Designing a Nanobody Against Sarcosine Oxidase Subunit Gamma

Our target is the gamma subunit of sarcosine oxidase from Arthrobacter sp. Its site combines aromatic side chains on a helix with neighboring strands and loops bearing both nonpolar and charged residues. All structures and outcomes here are model predictions, not experimental results.

Target sequence: MASNTLIESTSLRRSPAEHLAEAMAQGSTAGAVVLREIAFATQVGVRAVPGSAGHAALAAALGTGLPQQVGEVAGAAEGTAVLWLGPDEFLAIAPEGSGLAGELVAALGGEPGQVIDLSANRSVLELSGPAAPLVLRKSCPADLHPRAFGVNRAIATTLANIPVLLWRTGEQSWYVLPRVFFTEHTVHWLIDAMTEFASPTVA

Starting nanobody: QLQLVESGGGLVQAGGSMRLSCAASGTISNYEMGWHRQAPGKQRELVAKIFMGITEYDDSVKGRFTISRDNTKNTVYLQMNSLKVEDTAVYYCAADHVFSDLLYYWGQGTQVTVSS

Computed backbone of the complex, before any changes:
């Protein structure tokens, strides 16, 4: 099950964007826009049909409940959060070292449903600062205005034609979650897009 | 359910070329399509992946292998050039839905054997 997403980075204690950390720091401008990796977050894929005993058990074990509609996030980035991916599909995200996958497998027991450790499946990138939405809108088709995209909302969308989960974690902060395979392309695009917010060109 | 059927494998001499095809039973436009391989006694490893013209390759095949897709024919290809004995493996087509982390499909595999 999780073997189709086996990524060696966790077994070697390397995060997907570890080799890009210096470039992200150099491309960042405090007070405007900052890019960094949230390394080693626990990620767990969950499938459970609403109304089933499995869904109820997983919602209780998570403590946050499960989100019920597009855009909804149960919980928050500082602890355990659960993103809605579909009517019976969710992504739970928790701090590094969380035993969440084991807890959810135990809670599901023999009920129909699915719990898969997906910690190596997606990178978690944080883009923050007042210019963050200006960076994102250069290629993201979603309406990023606060009226349309509130804090603690998450959607599946694209950035530079790459599928990402985009999660507004605060008034000026966003998590961007590409599949690990496209992390380098995503980071390079973000750094290039951030260039205009660094310093005036001296001519 | 998306079904994937690989073809084009077989025996080839080192230094030769081979083209693998993967026919899908339905629309593949919303899938990250890929090729993986598994040599005897080794773990399955990613060879190449493609989505909307964006490609990634394992370092061991860069410059020798090319992945491509034809969404109108629901088919994915792997052109393998300058083949080495180390490329001997069962090659699997994979489809990974871009909007679901849990919808992932594999083909049955096709054997590629590179003789010296």
């Amino acid at each position: 099950m999780a073997s189709n997403t086996l990524i060696e980075s966790t077994s070697l204690r390397r995060s997907p964007a570890e080799h890009l950390a210096e470039a992200m720091a150099q491309g960042s401008t405090a007070g405007a826009v900052v890019l960094r990796e949230i390394a080693f977050a626990t990620q767990v894929g969950v499938r459970a049909v609403p109304g089933s005993a499995g869904h109820a058990a997983l919602a209780a074990a998570l403590g946050t409940g499960l989100p019920q509609q597009v855009g909804e996030v149960a919980g928050a980035a500082e602890g355990t959060a659960v993103l809605w991916l579909g009517p019976d599909e969710f992504l739970a995200i928790a701090p590094e070292g969380s035993g969440l996958a084991g807890e959810l497998v135990a809670a599901l027991g023999g009920e129909p449903g699915q719990v898969i450790d997906l910690s190596a499946n997606r990178s978690v990138l944080e883009l923050s600062g007042p210019a963050a939405p200006l960076v994102l809108r250069k290629s993201c088709p979603a309406d990023l205005h606060p009226r349309a995209f509130g804090v603690n909302r998450a959607i599946a969308t694209t950035l530079a034609n790459i599928p990402v989960l985009l999660w507004r974690t605060g008034e000026q902060s966003w998590y961007v979650l590409p599949r690990v395979f496209f992390t380098e392309h995503t980071v390079h695009w973000l750094i290039d897009a951030m260039t205009e917010f660094a310093s005036p060109t001296v001519a | 359910q998306l079904q994937l059927v690989e073809s084009g494998g077989g025996l080839v001499q080192a230094g030769g070329s081979m083209r693998l095809s993967c026919a899908a039973s339905g629309t593949i436009s919303n899938y990250e399509m890929g090729w993986h391989r598994q040599a005897p006694g080794k773990q399955r490893e990613l060879v190449a992946k493609i989505f909307m013209g964006i490609t990634e390759y394992d370092d061991s095949v860069k410059g020798r292998f090319t992945i491509s897709r034809d969404n109108t024919k629901n088919t994915v290809y792997l052109q393998m050039n300058s083949l080495k004995v180390e490329d001997t493996a069962v090659y699997y087509c994979a489809a990974d839905h871009v909007f679901s982390d849990l919808l992932y499909y594999w083909g049955q595999g096709t054997q590629v054997t590179v003789s010296s």

Numbering runs sequentially along each chain. The binder's CDR2 loop lies against target F181 and F182, while CDR3 reaches target E89, A156 and P163. Binder E32, D96 and D101 form salt bridges with target R179. Each step makes substitutions in the working design, the best binder so far, and is compared with it.

1. Is the E32W, D96A variant a poorer binder than the starting design? Prediction: Yes, far poorer. E32 in CDR1 and D96 in CDR3 both pair with target R179, and with these replacements the binder cannot be placed reliably. Removing both acids together may be the trouble, or the tryptophan may be too bulky. We keep the starting design.

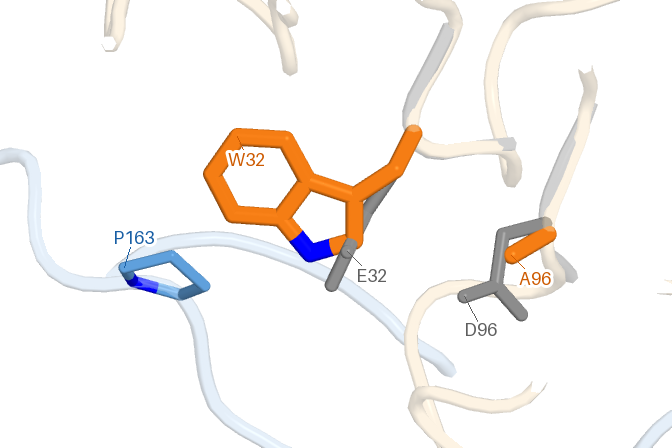
E32W and D96A near target P163, with the old binder laid onto the new pose, old side chains in gray, new ones in orange and target residues in blue. Each close-up shows one of several predicted models, with close polar atoms joined by dashes; the description keeps to bonds found in a majority of the models.

2. What do D101Y and L103D do to the binder's affinity? Prediction: They lower it. In CDR3, D101 bridges target R122 and R179, whereas L103 only grazes target R47. The variant's position is uncertain, but a neutral tyrosine plausibly suits those arginines less than an acid does. Neither substitution stays.

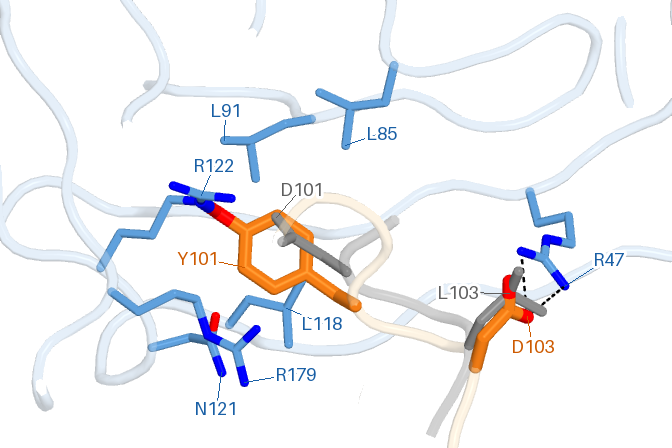
D101Y and L103D with target R47, L118, R122 and R179.

3. Could you say whether, after E56K and F99W, the binder attaches better than before? Prediction: Yes, it attaches better. In CDR3, F99 meets only target A156, while the larger tryptophan also covers target T157, T158 and P163. In CDR2, position 56 keeps target F181 but loses F182. The broader ring may explain the gain, though the substitutions come together. Both enter the working design.

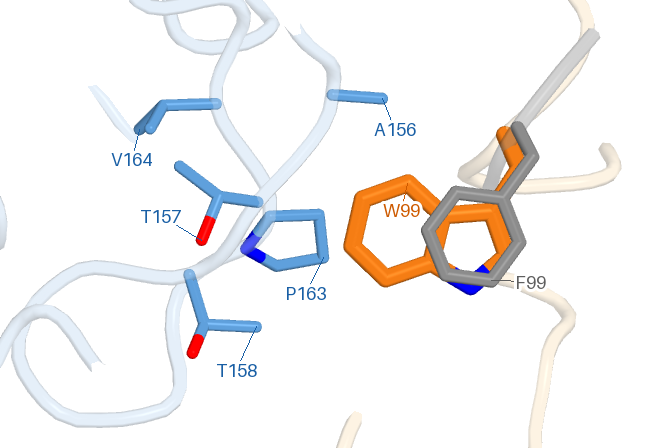
F99W with target A156, T157, T158 and P163.

4. Is the I50V, F51L variant a poorer binder than the working design? Prediction: Yes, a poorer binder. In CDR2, V50 loses a faint contact with target F181, while L51 still meets target P163 and F182. Binder E32 loses its salt bridge and its contact with target F182, so the smaller side chains may shift the fit. We discard both.

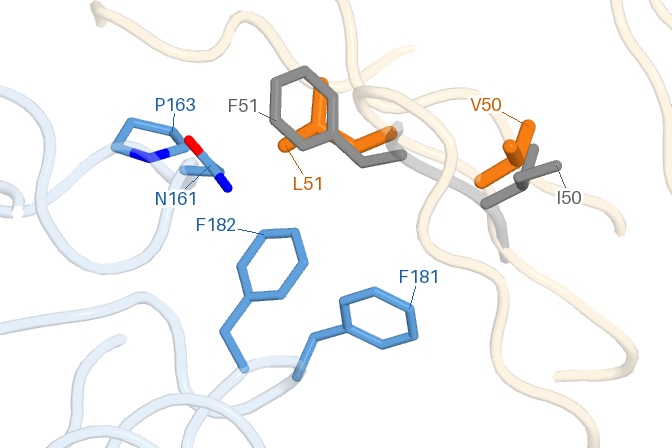
F51L and I50V with target P163, F181 and F182.

5. What do K56E and H97N do to affinity? Prediction: They probably lower it. Binder position 56 still rests against target F181, and N97 in CDR3 preserves the backbone hydrogen bond to target R179. Binder D101 loses a hydrogen bond to target N121, but the substituted residues' own contacts offer no explanation. The working design stands.

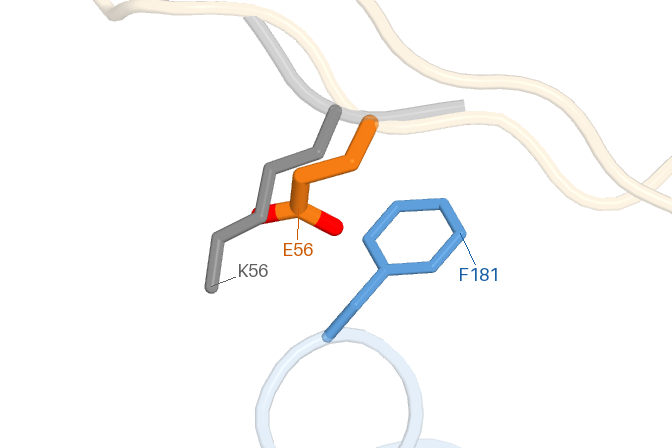
K56E with target F181.

6. Does the binder attach better after S29I, T55I and K56R? Prediction: No, probably less well. Position 29 in CDR1 stays off the target, position 55 in CDR2 still skims target F181, and arginine meets that ring as lysine does. These contacts do not account for a decline. None of the substitutions is kept.

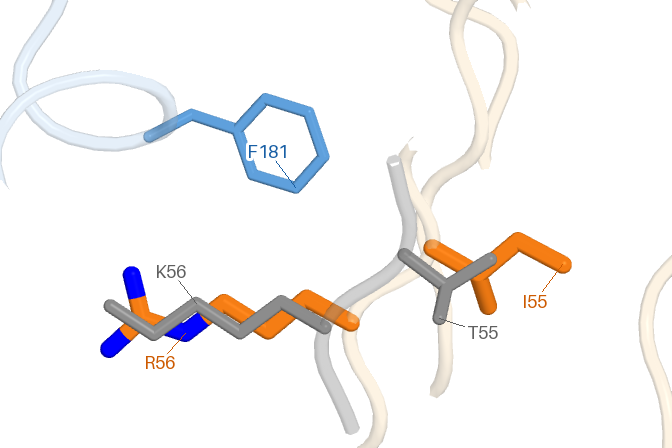
K56R and T55I with target F181.

7. Is the D96Q, V98W variant a poorer binder? Prediction: No, a roughly equivalent one. Q96 touches target R179 but cannot form aspartate's salt bridge. Nearby in CDR3, W98 adds target A156 and T157 to valine's contact with target P163. Added surface may offset the lost charge pairing. We retain D96 and V98.

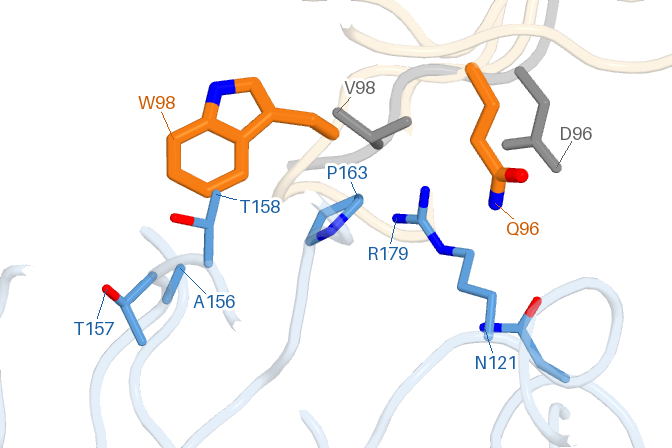
V98W and D96Q with target A156, T157, P163 and R179.

8. What do T55I and K56E do to affinity? Prediction: Nothing meaningful; it holds steady. I55 loses a marginal contact with target F181, while E56 keeps that ring and adds target F182. Tolerance of this reversal hints that F99W matters more than E56K in step 3, although T55I clouds the comparison. The working design is unchanged.

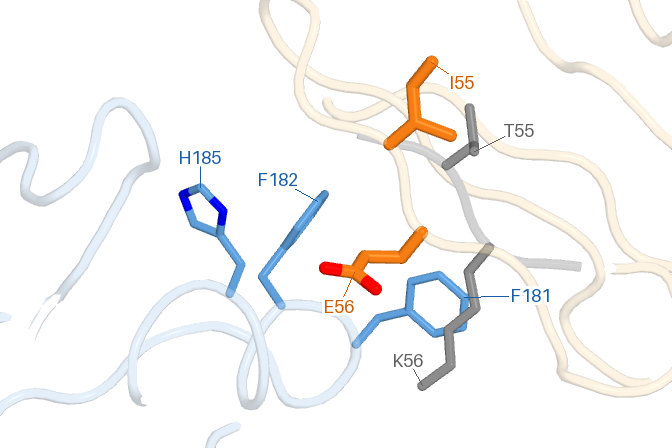
K56E and T55I with target F181, F182 and H185.

9. Could you say whether I54L and D101E make the binder attach better? Prediction: No, it attaches far less well. In CDR2, L54 trades target F181 for I162. E101 keeps all of aspartate's partners, yet binder E32 loses its salt bridge and W99 loses target T158. A longer acid or a differently branched side chain may displace its neighbors, but the contacts hardly explain so large a loss. Both are dropped.

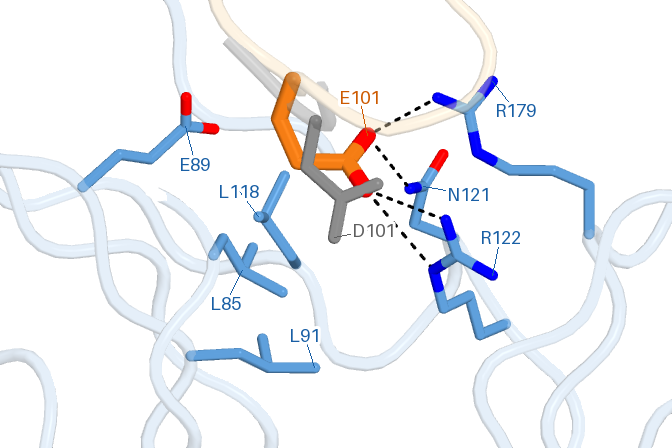
D101E with target E89, N121, R122 and R179.

10. Is the K49F, V98D, L102Y variant a poorer binder? Prediction: Yes, much poorer. Beforehand, K49 in CDR2 meets target F181, V98 meets target P163, and L102 in CDR3 nestles among target R47, E89, Q114 and I116. Afterward, no dependable arrangement emerges. A charge beside the proline or crowding by either new ring could be responsible. We keep none of them.

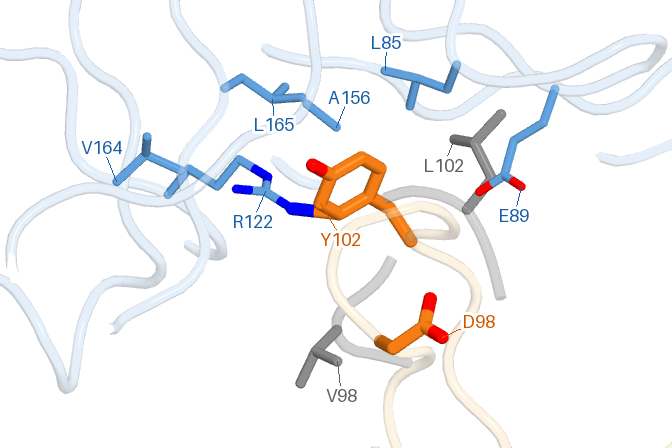
L102Y and V98D with target L85, E89, R122 and A156, the old binder laid onto the new pose.

11. What do M52N, K56I and L102N do to affinity? Prediction: They leave it about the same. In CDR2, N52 keeps methionine's contact with target N161 and adds a hydrogen bond to its backbone, while I56 moves from target F181 to F182. N102 gives up target Q114 and I116 but still hydrogen bonds to target E89. Gains and losses may cancel, and nothing is carried forward.

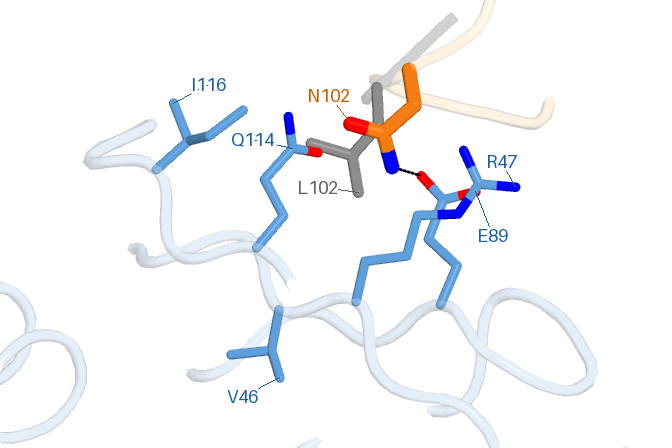
L102N with target R47, E89, Q114 and I116.

12. After F51R, V98Y and D101I, does the binder attach better? Prediction: No, far less well. F51 and V98 ordinarily lie against target P163, and D101 pairs with target R122 and R179. The variant has no trustworthy placement. Losing that acid is a plausible cause, as is bringing arginine to a nonpolar patch. We set the variant aside.

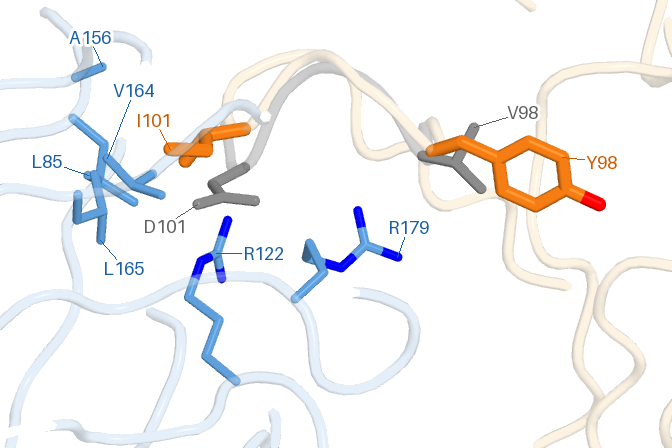
D101I and V98Y with target R122, A156 and R179, the old binder laid onto the new pose.

13. Is the E32I, H97Y variant a poorer binder? Prediction: No, it is a far better binder. I32 gives up the salt bridge to target R179 and stays against target F181 and F182. Y97 keeps histidine's backbone hydrogen bond to target R179, and binder F51 gains target F181. Isoleucine may suit those rings better than a carboxylate, which is costly to bury, but tyrosine's share cannot be separated out. Both join the working design.

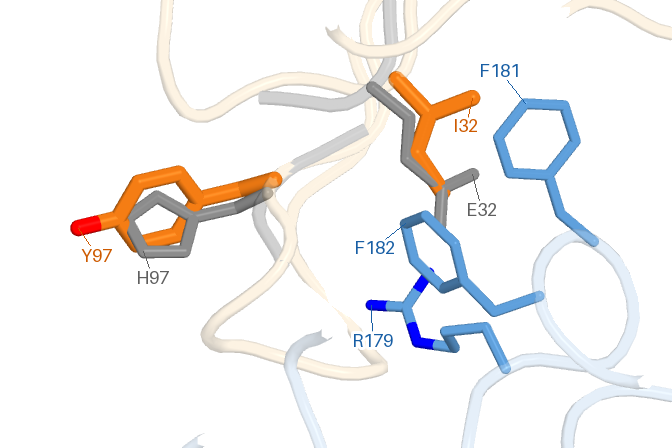
E32I and H97Y with target R179, F181 and F182.

14. What do D58L and S100W do to affinity? Prediction: They lower it sharply. Position 58 in CDR2 has no lasting target contact either way. In CDR3, S100 hydrogen bonds to target E89 and, through its backbone, to target R179. W100 instead leans on target R47, P87 and E89, and binder D101 loses its bridge to target R179. The large ring may push the loop out of place. Neither is kept.

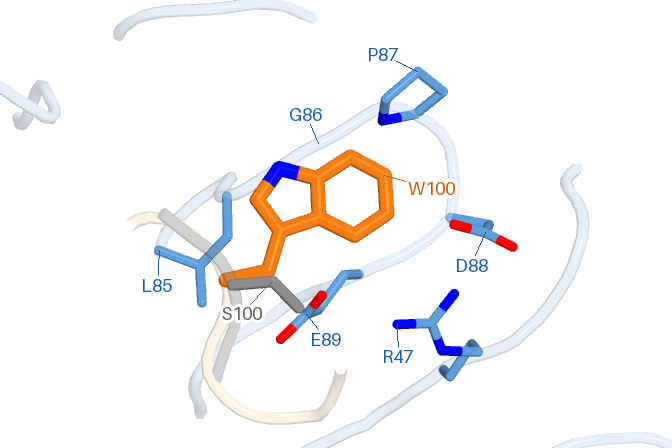
S100W with target R47, P87 and E89.

15. Could you say whether the binder attaches better after K56W and S100L? Prediction: No, about as before. W56 still meets target F181. L100 exchanges serine's hydrogen bond to target E89 for packing against target L85 and E89, while keeping the backbone bond to target R179. This suggests that bulk, more than the missing hydroxyl, is the difficulty in step 14. We stay with K56 and S100.

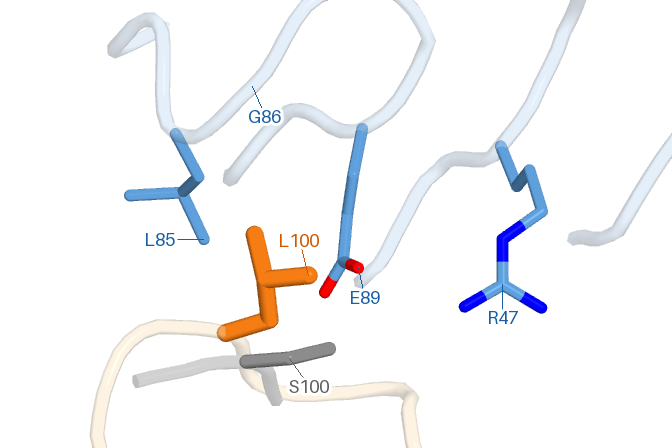
S100L with target R47, L85 and E89.

16. Is the I32V, D101G variant a poorer binder? Prediction: Yes, by a wide margin. V32 retains target F181 and F182. G101, however, loses the salt bridges to target R122 and R179 and the hydrogen bonds to target E89 and N121. Its CDR3 neighbors shed contacts too, so the missing aspartate and glycine's flexibility are the likelier causes, though I32V may contribute. Both are rejected.

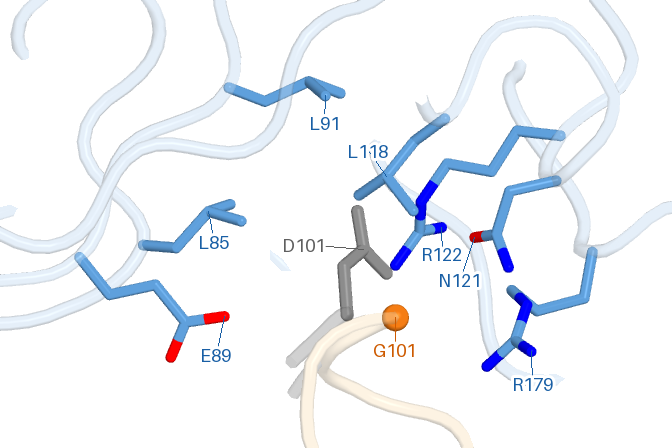
D101G with target E89, N121, R122 and R179.

17. What do N30D, M52D and T55I do to affinity? Prediction: They raise it slightly. Position 30 in CDR1 remains clear of the target, D52 loses methionine's light touch on target N161, and I55 brushes target F181 as threonine does. The contacts leave this small gain unexplained. All three enter the working design.

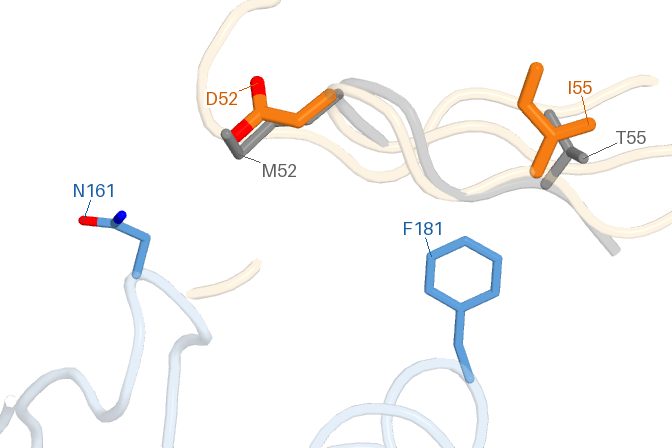
T55I and M52D with target N161 and F181.

The best design overall comes from step 17 and carries N30D, E32I, M52D, T55I, E56K, H97Y and F99W. It is predicted to bind far better than the starting nanobody, and its interface is modelled with confidence.

Final sequence: QLQLVESGGGLVQAGGSMRLSCAASGTISDYIMGWHRQAPGKQRELVAKIFDGIIKYDDSVKGRFTISRDNTKNTVYLQMNSLKVEDTAVYYCAADYVWSDLLYYWGQGTQVTVSS

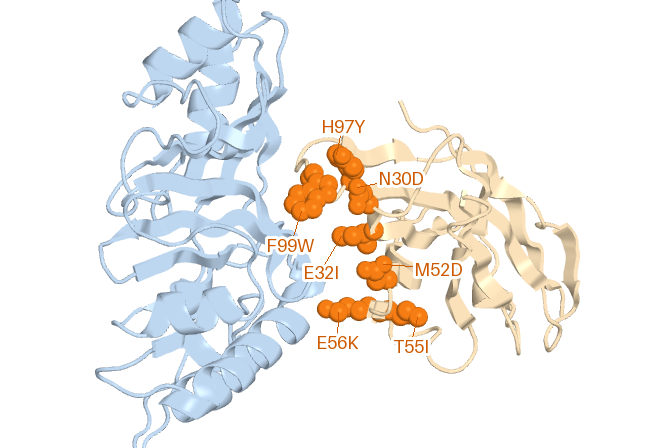
The whole final complex, with the target in pale blue, the binder in pale orange and side chains that differ from the start as orange spheres.

So what does this target want from a binder? At the charged part of the site, the predictions favor aspartate at binder position 101, pairing with target R122 and R179 and hydrogen bonding to target N121 and E89. Every variant replacing it fares worse, even with glutamate, although each carries other substitutions too. Around it, binder D96 and the backbone of Y97 hold target R179, while binder S100 and L102 engage target E89. Glutamine at 96, leucine at 100 and asparagine at 102 appear tolerable in the combinations tried.

Elsewhere, the predictions favor nonpolar cover: binder I32, F51 and I54 over target F181 and F182, and a broad aromatic at binder position 99 across target A156, T157, T158 and P163. The largest predicted gain comes from isoleucine at 32 together with tyrosine at 97, despite a lost salt bridge. Binder position 56 seems to accept quite varied side chains.

The predictions argue against removing the binder's acid at 101 or placing tryptophan at 100. With less certainty about which substitution is responsible, they also discourage replacing the ring at 51, putting a charge at 98, and combining tryptophan at 32 with alanine at 96.